# Reshaping a nanobody against plant FAM136A

The target was protein FAM136A from a flowering plant, and the binder was a nanobody. Every structure and binding outcome described here was predicted by computer rather than measured.

Target sequence: MDHAGSMEERIVADRIRKKLEEVNVAAHKHLEGVQDHVNFTLQKEYFKCAHDCFDRRRTQEGITSCVENCGVPALSANNVVETEMAKFQERLNRSLMVCQDKFEAAKLQKMKTDATNELESCVNRSIDDSIRVLPHLVEQIKSTINMK

Starting nanobody: EVQLVESGGGLVQPGGSLRLSCAASGRIPVLFGMAWYRQAPGKGRELVAGITLSGRTVYADSVKGRFTISRDNAKNTLYLQMNSLRPEDTAVYYCAASTNPDSDLDSYDESDYDYWGQGTLVTVSS

The predicted pose of the binder on its target:
């Protein structure tokens, strides 16, 4: 069946699916510290900042504005993480698009089994390269949001 | 893991337009193929349109020229622009996605998709 593929093709597809999960595991691992910082450290700093906004020399409107400003560091940190991970996703997707294009060209020139094995090699290399970038990307995120 | 959430369904008059969206959640979802399926009352689920990560598309004959599938790979969001809607387009529309890099979407059936959304209802009625 065209869509069922051979047993060998399904085994290769399963290996690729598992390889794709490696990038998700690695991203989660490297971002744990950043996520903890936002959820604990920045949240704690928010409440400390907001507490200090209550000053009898301020109007109620002044207190409200002061408290709203205390939330900016956490909002900024979340925006940096989201932006940098979107760039990472885009770079990974572009690398994998090249793998798909090469696969389609290889199918015109080779047996499907050979083309599928080359596709797996291309995907594995793209994933491994992306994982190697993750710790450096996370250090850049930490620097941008002033984590220690 | 990956969750697909559709939006944009609703009631529209014949000849009208709707745009469906499907957001993929997850830290790094890699989705080599994505598709819209639909299911009208009392009928089986059928392919409407599919798109690969590289941007190759397939369409059911019944929607060619009226529907346009697209995706935003940076946001992992799938779209379906539906124009010139007809009463026979009334159905629940489902977003589907595959992690299989051999995305020969013409050959795919429902079992080739790893993730499915809950569906969004489109009603085309005079």
């Amino acid at each position: 069946m065209d869509h069922a593929g051979s047993m060998e093709e399904r085994i290769v597809a399963d290996r690729i699916r598992k390889k794709l999960e490696e990038v998700n595991v690695a991203a989660h691992k490297h971002l744990e510290g950043v996520q903890d910082h936002v959820n604990f450290t920045l949240q704690k700093e928010y409440f400390k900042c907001a507490h200090d906004c209550f000053d009898r020399r301020r109007t109620q409107e002044g207190i409200t504005s002061c408290v709203e400003n205390c939330g900016v560091p956490a909002l900024s940190a979340n925006n940096v993480v989201e932006t940098e991970m979107a760039k990472f996703q885009e770079r990974l997707n572009r690398s994998l698009m090249v793998c798909q294009d090469k696969f389609e060209a290889a199918k015109l020139q080779k047996m499907k089994t050979d083309a599928t094995n080359e596709l797996e090699s291309c995907v594995n290399r793209s994933i491994d390269d992306s994982i190697r970038v993750l710790p450096h990307l996370v250090e850049q995120i930490k620097s941008t949001i002033n984590m220690k | 893991e990956v969750q697909l959430v559709e939006s944009g369904g609703g009631l529209v008059q014949p000849g009208g337009s709707l745009r469906l969206s499907c957001a993929a959640s997850g830290r790094i979802p890699v989705l080599f193929g994505m598709a819209w399926y639909r299911q009208a009352p009392g009928k089986g689920r059928e392919l409407v349109a599919g798109i690969t990560l590289s941007g190759r598309t397939v369409y059911a004959d019944s929607v060619k020229g009226r529907f346009t599938i697209s995706r935003d790979n940076a946001k992992n969001t799938l779209y379906l622009q539906m124009n010139s809607l007809r009463p026979e387009d009334t159905a629940v529309y489902y977003c589907a996605a595959s992690t299989n890099p051999d995305s020969d979407l013409d050959s795919y059936d429902e079992s080739d998709y790893d993730y499915w959304g809950q569906g969004t209802l489109v009603t085309v009625s005079s």

Numbering runs sequentially along each chain, with no antibody scheme. The starting design lay across the target's helices. In CDR1, I28, V30 and F32 covered a hydrophobic stretch including target L20, V23, F88 and L96. In CDR2, L53 rested against target N93, L96 and M97. In CDR3, P101 met target I16 and L119, while D102 paired with two target lysines. Each step made swaps in the best design so far, called the parent.

1. D102M seemed to help predicted binding. The aspartate had touched target F103 and formed salt bridges with K107 and K112. Methionine gave up the bridges but reached target E9, V12, A13, T116 and L119 as well as F103, suggesting that a flexible, greasy chain suited this largely nonpolar pocket. This became the parent.

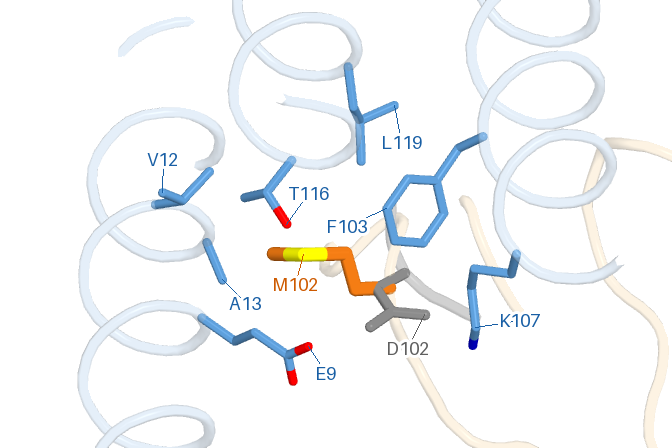
D102M near target V12, F103, K107 and L119, with the old side chain gray, the new one orange and target residues blue. Here and below, any dashes link polar atoms that lie close in one sampled model; the description keeps to bonds found in a majority of the models.

2. Relative to the parent, F32I/N100H made a far poorer predicted binder. Binder F32 had contacted target L96 and Q100, and binder N100 had touched target A13. The variant could not be placed reliably, so no new contacts explained the loss.

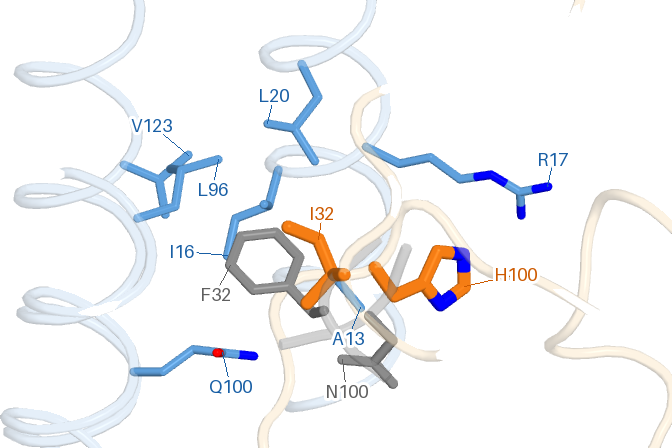
F32I/N100H among target A13, L20, L96 and Q100.

3. Introduced into CDR2, T52H/L53W/S54L sharply reduced predicted affinity. In the parent, L53 lay against target L96 and M97, and S54 hydrogen-bonded to target E104. Three larger side chains may have crowded the helix, but no dependable pose emerged to confirm this.

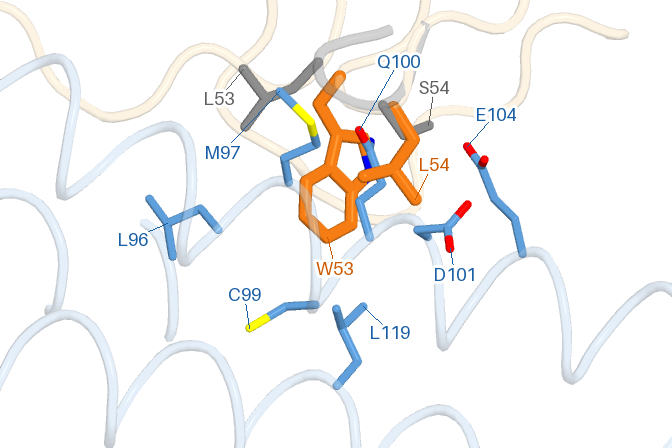
L53W and S54L laid onto the parent's pose, beside target L96, M97, Q100 and E104.

4. R27Q/P29T/L53Y appeared to hurt modelled binding badly. Binder Q27 lost arginine's salt bridge to target E21, while T29 kept the backbone hydrogen bond to target Q89. Tyrosine at 53 hydrogen-bonded to target N93 but no longer reached L96. Lost hydrophobic packing was a plausible cause, though no swap was isolated.

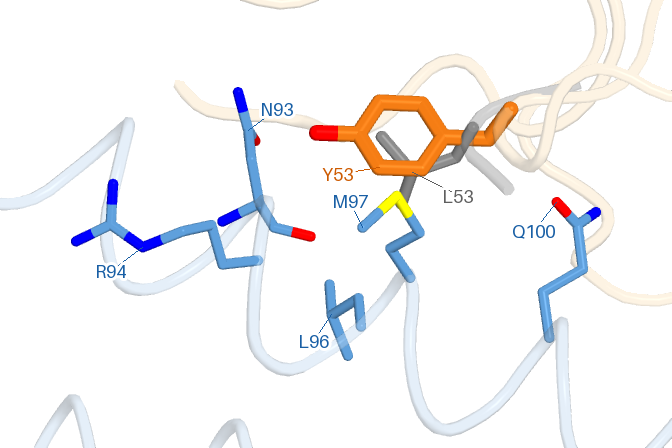
L53Y beside target N93, L96 and M97.

5. Compared with the parent, R27Q/P29N/V30I made a roughly equivalent predicted binder and was not kept. Binder N29 preserved the backbone bond to target Q89, and I30 met the same target leucines as valine had: L20, L92 and L96. The bridge to target E21 vanished again, so its loss alone probably did not explain step 4.

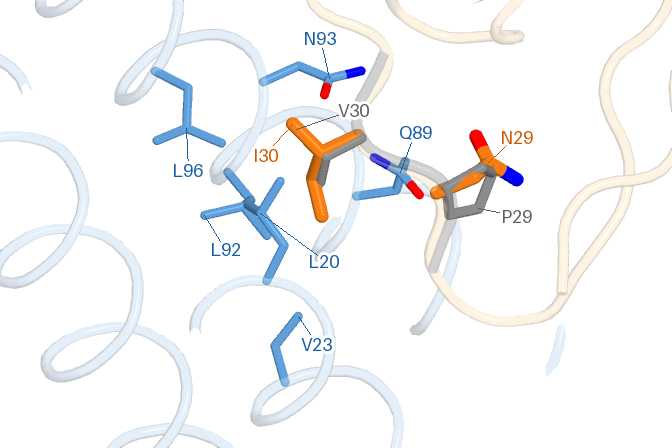
V30I and P29N near target L20, Q89, L92 and L96.

6. With F32N/M102Y, predicted affinity was severely compromised. Binder N32 hydrogen-bonded to target Q100 but lost the ring's contact with L96. Binder Y102 bonded to the backbone of target E9, yet let go of V12, A13 and T116. Both swaps traded packing for polar bonds, apparently a poor exchange.

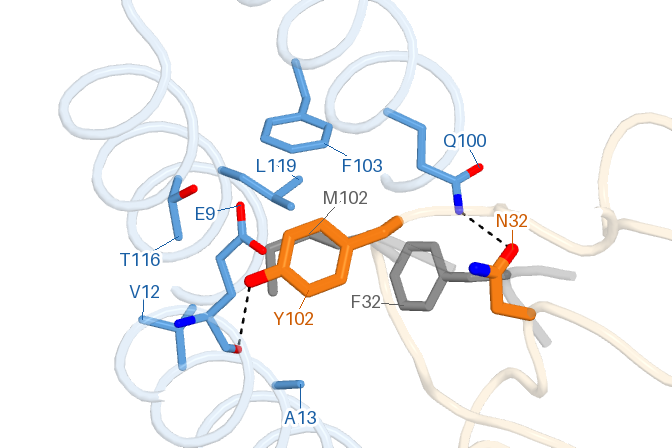
M102Y and F32N with target E9, V12, Q100 and F103.

7. L53D/P101S looked very damaging to predicted binding, and the variant found no convincing pose. Binder L53 had covered target L96 and M97, and P101 had covered target I16 and L119. Aspartate and serine are both polar and would be expected to match those surfaces poorly.

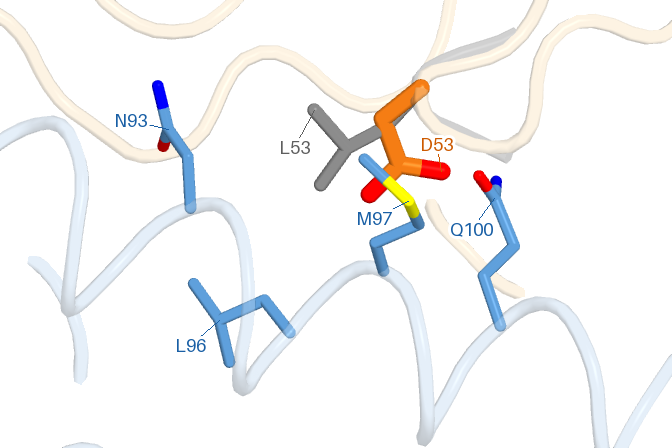
L53D laid onto the parent's pose, near target N93, L96, M97 and Q100.

8. Against the parent, L53P/S54N/P101L produced a much weaker binder in the model. Of leucine's contacts, binder P53 retained only target M97. Binder positions 53 and 54 both lost their backbone bonds to target Q100, and L101 lost proline's contact with target I16. Proline has no backbone NH and restricts loop shape, so it may have distorted CDR2.

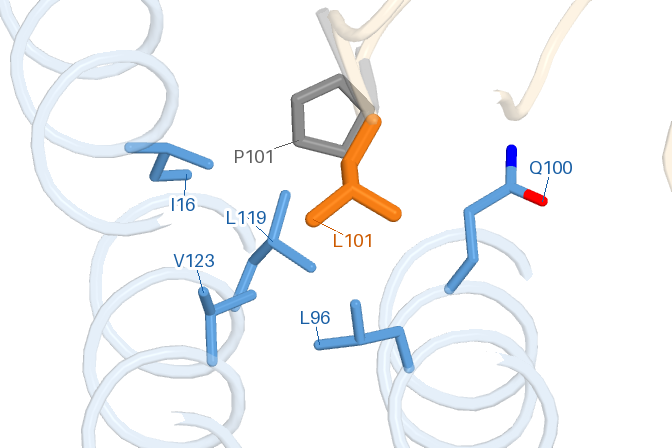
P101L among target I16, Q100 and L119.

9. Introduced alone, N100D left predicted affinity about the same. The asparagine had rested on target A13, whereas aspartate only grazed A13 and R17. No salt bridge formed with that arginine, and the parent stayed.

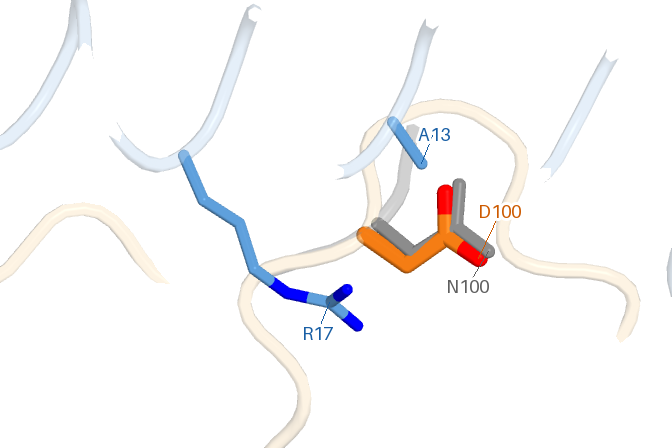
N100D beside target A13 and R17.

10. L53S/S54N seemed to hurt computed binding. Binder S53 hydrogen-bonded to target Q100, and N54 to target D101 and E104, but leucine's packing against target N93, L96 and M97 was gone. The polar bonds apparently could not replace it.

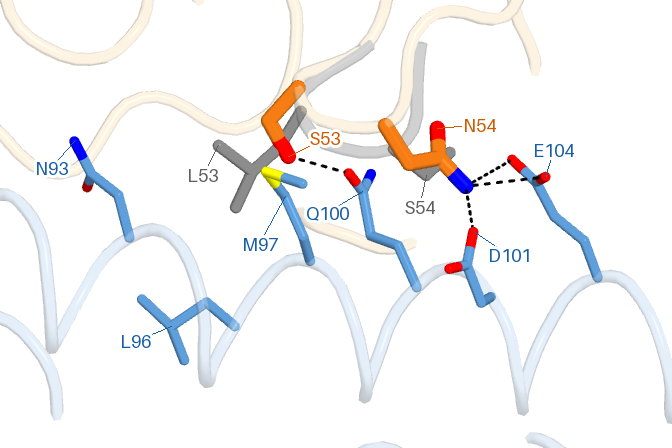
L53S/S54N with target L96, M97, Q100, D101 and E104.

11. Relative to the parent, P29S/S54A made a better predicted binder. Binder S29 kept the backbone bond to target Q89. A54 gave up serine's hydrogen bond to target E104 and settled against Q100 as well as D101, while binder T52 picked up a bond to E104. A snugger CDR2 may have helped, though either swap could have been responsible. Both were carried forward.

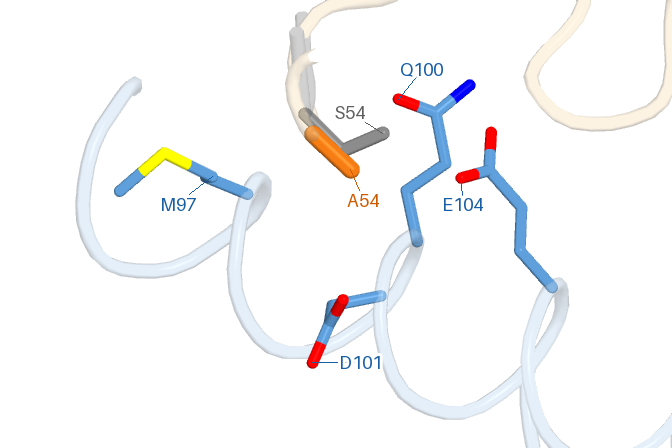
S54A near target Q100, D101 and E104.

12. In the new parent, S29Q/A54Q roughly conserved predicted affinity and was not adopted. Binder Q29 still bonded through the backbone to target Q89. Q54 exchanged contact with target Q100 for hydrogen bonds to D101 and the M97 backbone, so gains and losses may have balanced.

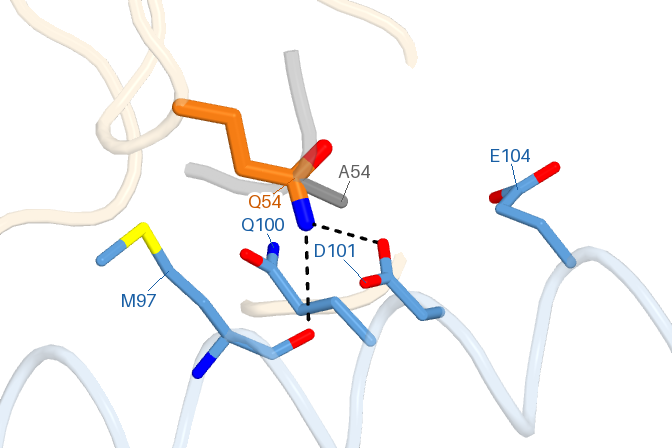
A54Q beside target M97, Q100 and D101.

13. S29I/T52A/L53Q appeared to weaken predicted binding greatly. Binder I29 and A52 made no lasting contacts, losing the bonds to target Q89 and E104, and Q53 merely brushed target Q100. Two loops loosened together, so the blame could not be divided.

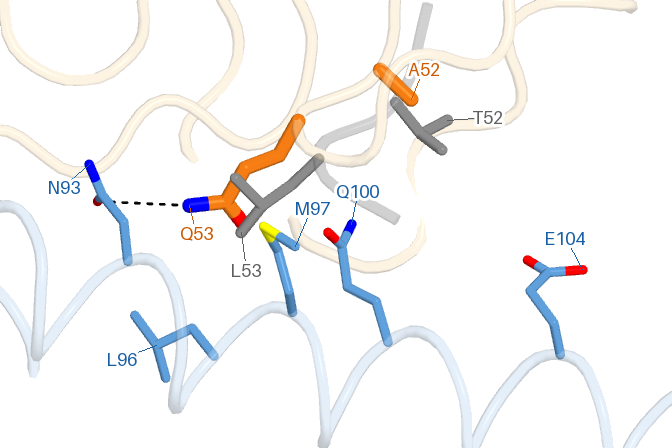
L53Q and T52A with target L96, M97, Q100 and E104.

14. Next to the parent, F32M made a far poorer predicted binder. Methionine kept the contacts with target Q100 but lost L96, as asparagine had in step 6. This single swap suggested that being hydrophobic was not enough here, and that the broad, rigid ring mattered.

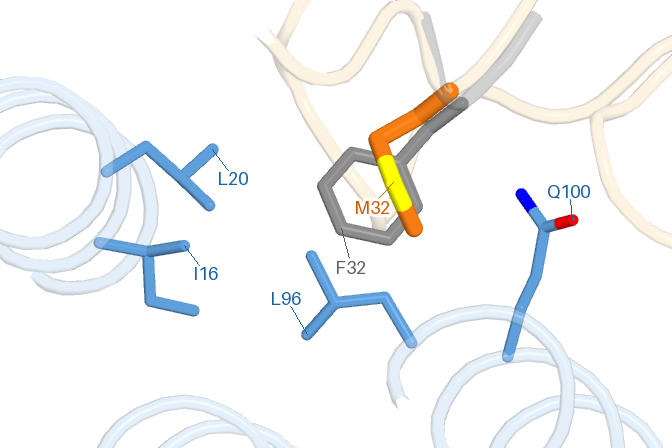
F32M among target I16, L20, L96 and Q100.

15. Introduced together, R56S/T99Q/S103L improved predicted affinity and were kept. Binder S56 replaced a salt bridge to target E104 with a hydrogen bond. Q99 traded threonine's hydrogen bond to target R17 for packing against L20. Binder position 103 had no stable contact before or after. Extra cover for target L20 may have helped, but the contacts did not single out a cause.

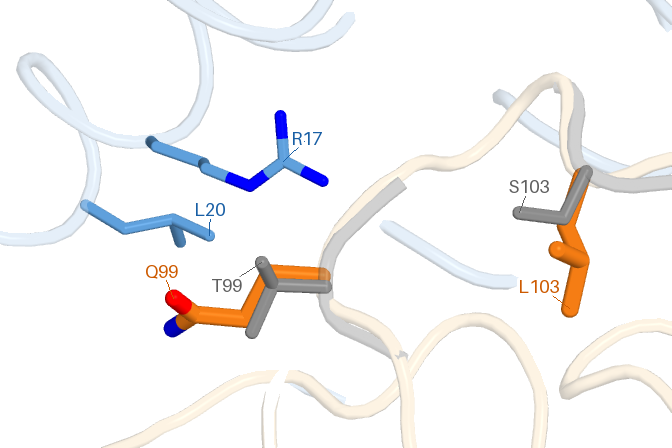
T99Q and S103L, with target R17 and L20.

The best design came from step 15 and carried P29S/S54A/R56S/T99Q/D102M/S103L. It was predicted to bind far better than the start, with a confidently modelled interface.

Final nanobody: EVQLVESGGGLVQPGGSLRLSCAASGRISVLFGMAWYRQAPGKGRELVAGITLAGSTVYADSVKGRFTISRDNAKNTLYLQMNSLRPEDTAVYYCAASQNPMLDLDSYDESDYDYWGQGTLVTVSS

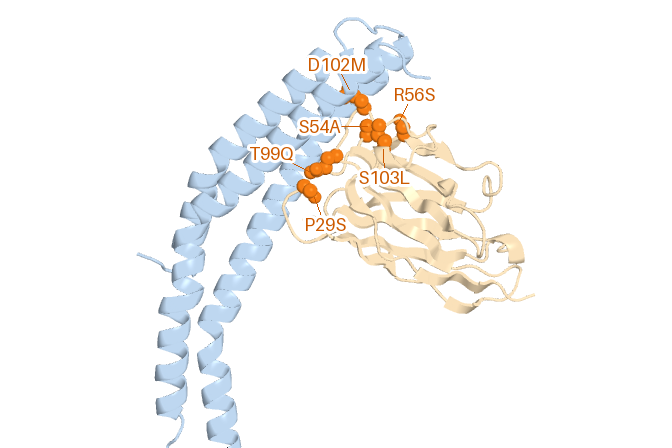
The final complex, with the target pale blue, the binder pale orange and side chains changed from the start as orange spheres.

The predictions favored a binder that covered the target's hydrophobic helix faces with well-fitting side chains. The clearest cases were flexible M102, in the pocket around target V12, F103 and L119, and aromatic F32 against target L96. Leucine also looked important at binder 53, since every variant replacing it fared worse, although each carried other swaps. Nonpolar I28, V30 and P101 completed the binder's core, with isoleucine tolerated at 30, and backbone bonds to target Q89 and Q100 held the loops.

Binder positions 27, 29, 54 and 100 allowed some variety, and the favored design had small residues at 29, 54 and 56 and glutamine at 99. The predictions argued against removing the ring at 32, replacing L53 or P101, or giving up hydrophobic packing at the core for extra hydrogen bonds.